Designing a minibinder against the copper chaperone PCu(A)C

The target was the copper chaperone PCu(A)C from Flavobacteriaceae.

Target sequence: MTMKKTIATIILWIAFIGVSHAQEGTLFDYQIQKLDSVNYEMQFQLFNTANVQFIEVKFLEQGNELAMNVASLNQKKDGKFYLSCDGDEKMVSPGEMTMNFTHDFGMLQEHSVMVRLLDKDFNLIDSYQKVIEY

Starting binder sequence: MSEAERDAQQKELYRRALYELLKHIEGLPDEEIVAMVEKYAEGNSDFKKFLPELLEEMKAERAQ

Predicted structure:
């Protein structure tokens, strides 16, 4: 397949650039706890706030989006950061933020969760996806 | 859960997400907002399913 040749070429380039590029997937991290049958809590750590306007969270099953939500991150005149989500706003530390989700996923024991960081013009800054088991 | 109950739940989630996105562009004309939101929603079939209805609700609210 032509994709396998393309991947090999990209790997060679990534190995050459790898020291600086290896950190794109490390701009943030997150963990999610299931609190009860429909309530979930996500802890989120943003290691670099530059240009970050939105934090988009998607819950996926086999590539199908089951749920999503978007929070906005704003630095106000007092220099402090505020996270707005679901009509609520709270002061946060970008290194330790919490987002809550209420959704009935049925009997699923795990989710694939993708987080995207977007700028004010809806351009993608970074994304990461991992499986969360409960 | 019935299909109608699942759709209502999903639509509400997408309405809340749209609200957050719109706060930073609400000063633009409706046509520009629609274009940006449609650009954002590209490649998301479930979001796109509800988007026409959500955009009509948005326009109605902005006209009040």

All structures and binding effects described here were computed, and none was measured.

The first round combined L21Y and K23I in binder helix 1 with K39R in helix 2. Leu21 had rested against the target's Phe54, Val70 and Phe122, Lys23 had hydrogen-bonded to target Ser84, and Lys39 had grazed target Asp121 and Asn123. Predicted binding was far weaker. Tyr21 kept the nonpolar partners and added a hydrogen bond to target Glu56, but Ile23 and Arg39 made no lasting contact, and binder His24 lost its hold on target Gln53 and Phe54. The larger ring may have displaced His24, although no one substitution could be blamed.

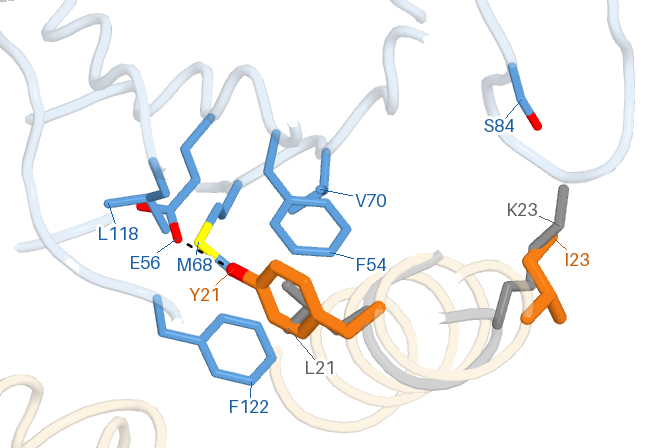
L21Y and K23I near target Phe54, Glu56, Val70, Ser84 and Phe122, with old side chains gray, new ones orange and target residues blue. These views use one predicted model apiece and draw its polar contacts as dashes; the text goes by what most predictions agree on, which may be fewer bonds.

The starting design remained the current lead, and round two introduced L13Y, R16A and E20W into its first helix. Leu13 had touched target Ala67, Arg16 had brushed target Asp86, and Glu20 had lain against target Val70 while hydrogen-bonding to Ser72 and Ser84. The calculation strongly disfavored this variant and could not place it reliably. Losing the carboxylate that engaged the serines was one plausible cause.

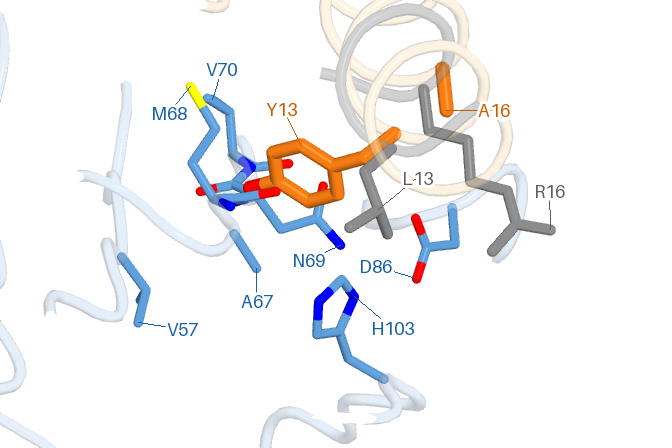
L13Y and R16A, overlaid on the lead's pose, near target Ala67, Asp86 and His103.

Round three made L21A alone, at the leucine lying among target Phe54, Val70 and Phe122. Binding was predicted to be much weaker, and no trustworthy pose emerged. A methyl group probably could not reach far enough to cover this hydrophobic patch.

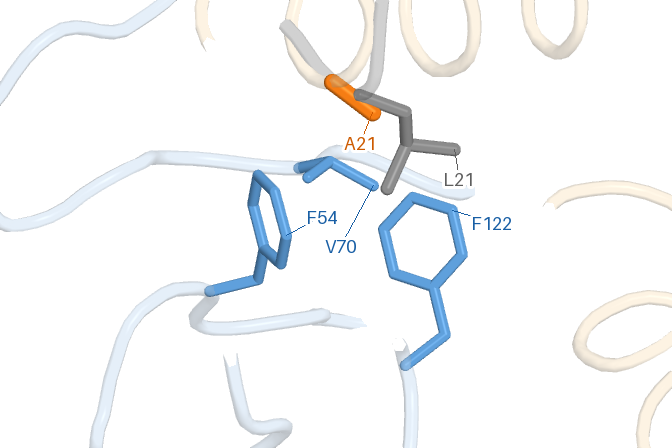
L21A with target Phe54, Val70 and Phe122.

In round four, L21S put a hydroxyl group at the same position, facing the same target residues. It too was heavily disfavored by the calculation, with the binder's placement uncertain. Serine is both short and polar, so it would likely leave a gap while finding no hydrogen-bond partner among these side chains.

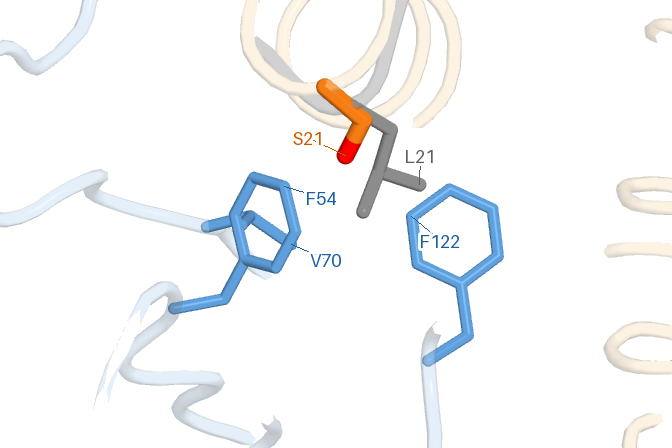
L21S, overlaid on the lead's pose, with target Phe54, Val70 and Phe122.

Round five brought together Y14W, E20V and L21I in helix 1. Tyr14 had leaned on target Met68, Glu20 had bonded to the target serines, and Leu21 had covered the hydrophobic patch. The result was far weaker predicted binding, without a dependable model of the complex. Valine cannot replace glutamate's hydrogen bonds, and valine and isoleucine both branch close to the backbone, which may have suited the helix or its packing poorly. Their effects could not be separated from that of the tryptophan.

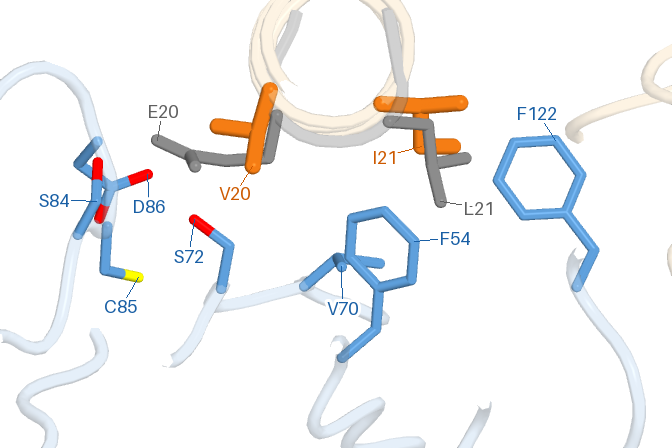
E20V and L21I, overlaid on the lead's pose, near target Phe54, Val70, Ser72, Ser84 and Phe122.

In round six, A17M lengthened a helix 1 side chain that had sat against target Val70. Predicted binding was weaker. Met17 spread across target Met68, Asn69 and Val70, and new contacts appeared elsewhere, but binder Leu13 left target Ala67, and binder His24 switched its hydrogen bond from target Gln53 to Ser72. The helix probably ran so close to the target here that added bulk shifted its neighbors.

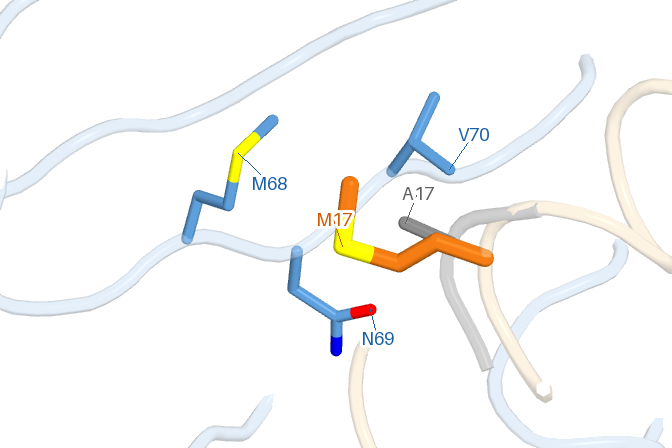
A17M with target Met68, Asn69 and Val70.

Round seven tested Y40Q in helix 2, where Tyr40 had hydrogen-bonded to target Glu56 and pressed against Leu118 and Phe122. The calculation disfavored the change by a wide margin and left the pose in doubt. Glutamine can form hydrogen bonds, but it presumably lacked the reach and broad ring that let tyrosine serve polar and nonpolar partners at once.

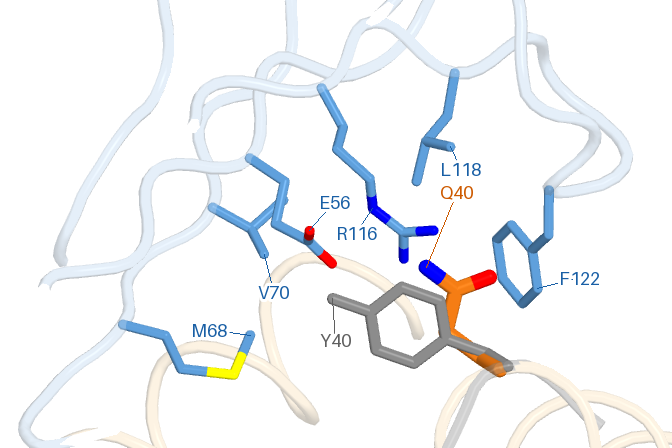
Y40Q, overlaid on the lead's pose, near target Glu56, Leu118 and Phe122.

Round eight combined K23T, H24Q and Y40N. On the target, Lys23 had bonded to Ser84, His24 had engaged Gln53 and Phe54, and Tyr40 had spanned Glu56, Leu118 and Phe122. Predicted binding was again much weaker, and the new contacts could not be read with confidence. Removing the tyrosine ring may have been enough, given the previous round, though the other substitutions could have contributed.

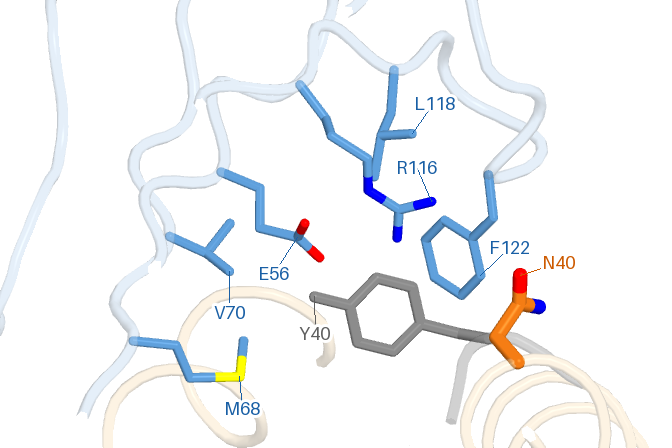
Y40N, overlaid on the lead's pose, near target Glu56, Leu118 and Phe122.

Round nine made Q9Y, A17K and K23R along helix 1, whose original residues had contacted target His103, Val70 and Ser84, respectively. This set was strongly disfavored by the calculation. Arg23 preserved the bond to Ser84, and Lys17 lay across target Met68, Asn69 and Val70, hydrogen-bonding to the Met68 backbone. However, Tyr9 found no stable partner, and binder Leu13 again lost target Ala67. That loss accompanied both long side chains at position 17, suggesting crowding, although Lys17 was not tested alone.

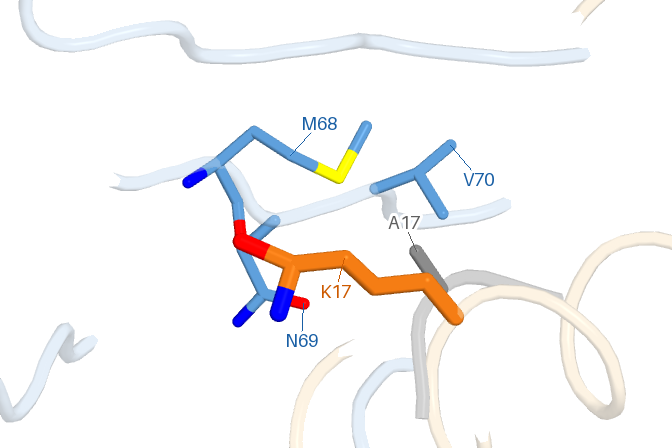
A17K with target Met68, Asn69 and Val70.

In round ten, D46V replaced a helix 3 aspartate that had only skimmed target Glu65. Predicted binding was stronger, and the variant became the current lead. Val46 settled against Glu65. The substitution likely removed repulsion between neighboring negative charges while offering a nonpolar surface to the glutamate's carbon chain.

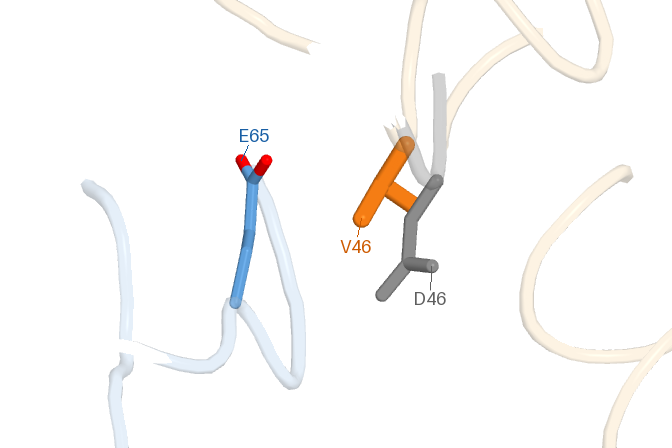
D46V with target Glu65.

Round eleven applied R16K to this lead, at the helix 1 arginine that lay at the edge of contact with target Asp86. Predicted binding was essentially unchanged, and arginine was retained. Lys16 did form a salt bridge with Asp86, but such pairs often gain little over their interactions with water, which may explain the lack of benefit.

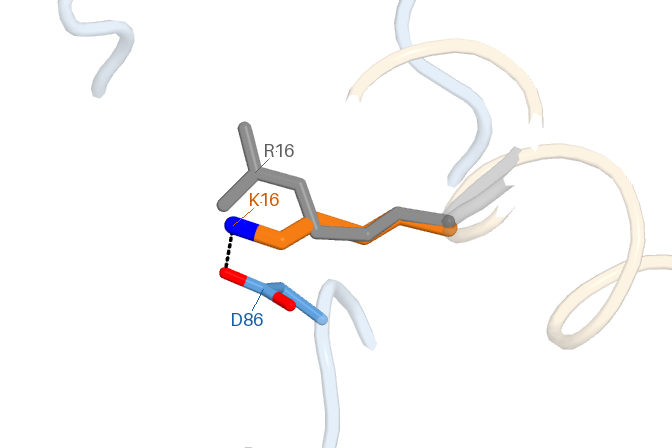
R16K with target Asp86.

Round twelve tested E20F. In the current lead, Glu20 lay along target Val70 and Ala71 and hydrogen-bonded to Ser72 and Ser84. The calculation sharply disfavored the substitution and gave no reliable pose. Like tryptophan and valine before it, phenylalanine could not accept those hydrogen bonds, and this single change supported the inference that they helped anchor helix 1.

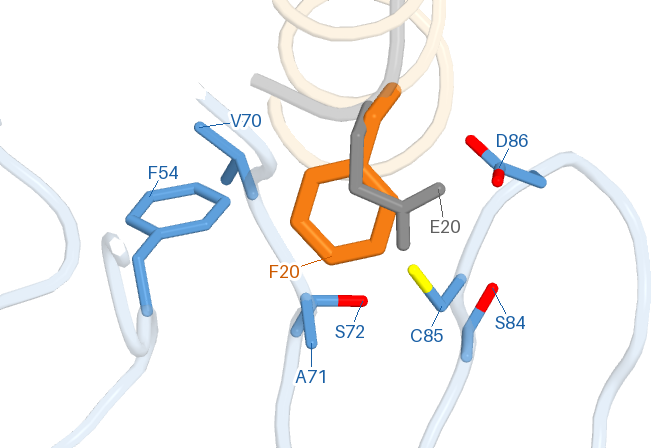
E20F, overlaid on the lead's pose, near target Val70, Ala71, Ser72 and Ser84.

In round thirteen, V37F altered a helix 2 residue that had made only glancing contact with target Phe122. The calculation favored it, so Phe37 joined Val46 in the current lead. The new ring rested against Phe122. That contact may have helped, but so may the removal of valine, whose branched side chain is poorly suited to a helix.

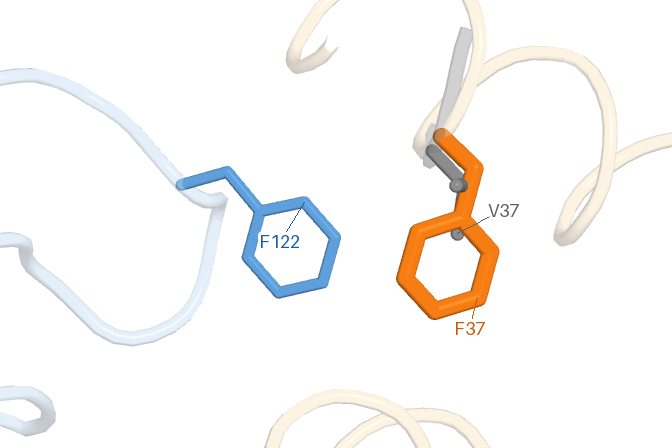
V37F with target Phe122.

Round fourteen made F37A, exchanging the ring that touched target Phe122 for a methyl group. Predicted binding stayed about the same, and the lead kept Phe37. Ala37 had no persistent target contact. Binder Ile25 also lost Phe122, while binder His24 moved from target Gln53 and Ser72 toward Lys120 and Phe122. The ring thus appeared dispensable, perhaps because His24 compensated or because alanine also suits a helix better than valine does.

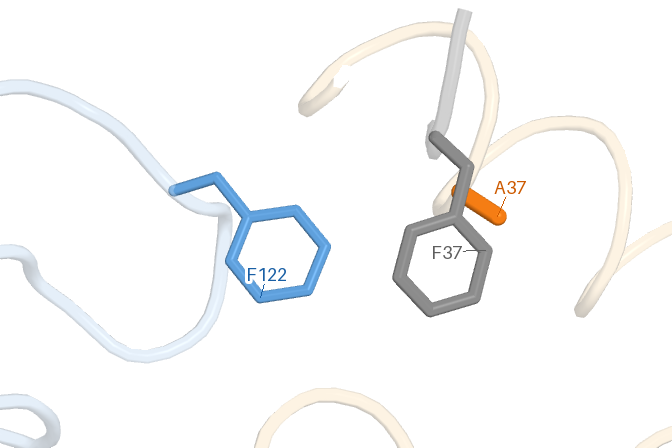
F37A with target Phe122.

Round fifteen combined Y14A, L21M and K23R in helix 1. In the current lead, Tyr14 hydrogen-bonded to target Glu65 and touched Met68, Leu21 covered the hydrophobic patch, and Lys23 bonded to target Ser84. Stronger predicted binding followed, and all three substitutions were carried forward. Met21 retained target Phe54, Val70 and Phe122, whereas Ala14 and Arg23 scarcely reached the target. Elsewhere, binder Ala17 gained contact with target Met68, and binder Glu20 and Lys39 gained hydrogen bonds to the target backbone at Asp86 and Asp121, respectively. A flexible methionine and less bulk at position 14 may have let the helices settle more closely, but the gain could be assigned only to the set.

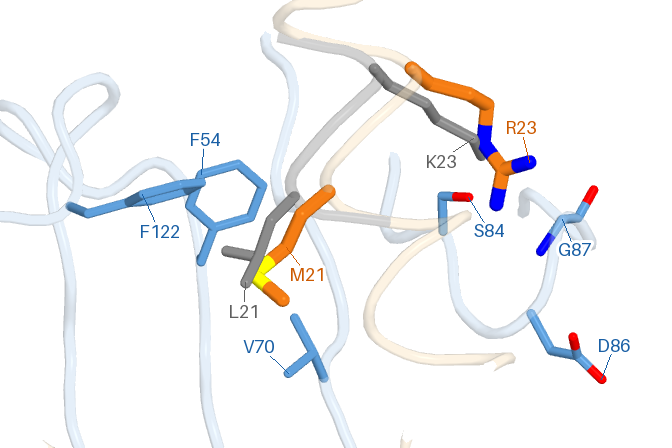
L21M and K23R near target Phe54, Val70, Ser84, Gly87 and Phe122.

In round sixteen, H24V replaced a helix 1 histidine that lay against target Gln53 and Phe54 and hydrogen-bonded to Ser72. The calculation showed no clear preference, so His24 stayed. Val24 kept the contacts with Gln53 and Phe54 without the hydrogen bond, suggesting that covering this surface was sufficient.

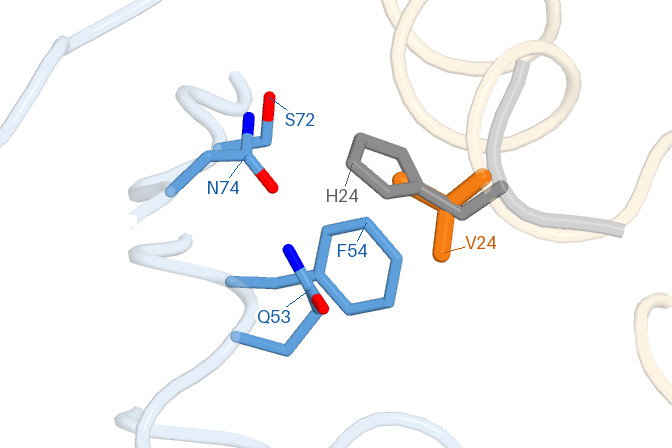
H24V with target Gln53, Phe54, Ser72 and Asn74.

The best design of the series carried Y14A, L21M, K23R, V37F and D46V. Its predicted binding was far stronger than that of the starting design, and its interface was modelled with confidence.

Final binder sequence: MSEAERDAQQKELARRALYEMLRHIEGLPDEEIVAMFEKYAEGNSVFKKFLPELLEEMKAERAQ

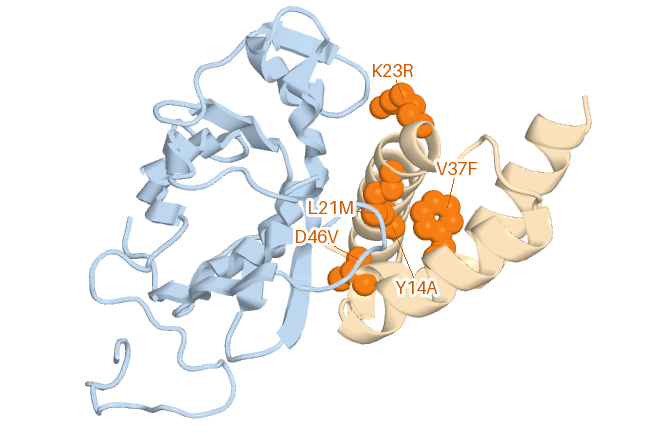
The final complex, with the target pale blue, the binder pale orange and the side chains that differ from the start shown as orange spheres.

Taken together, the predictions favored an interface carried by binder positions 20, 21 and 40. Position 20 called for glutamate, to hydrogen-bond with target Ser72 and Ser84. Position 21 suited leucine or methionine, nonpolar side chains long enough to cover target Phe54, Val70 and Phe122. Position 40 called for tyrosine, which could bond to target Glu56 while its ring met Leu118 and Phe122. Around this core, the calculation preferred a small residue at position 17 and valine over aspartate at position 46, beside target Glu65. It was more tolerant elsewhere, accepting arginine or lysine at 16, histidine or valine at 24, and phenylalanine or alanine at 37.

The predictions argued against hydrophobic replacements at 20, small side chains at 21, shorter amides at 40 and long side chains at 17. Tyrosine and isoleucine at 21 were also suspect, though they appeared only alongside other substitutions. An added contact did not by itself ensure stronger predicted binding, and each substitution had to be judged together with what its neighbors gained or lost.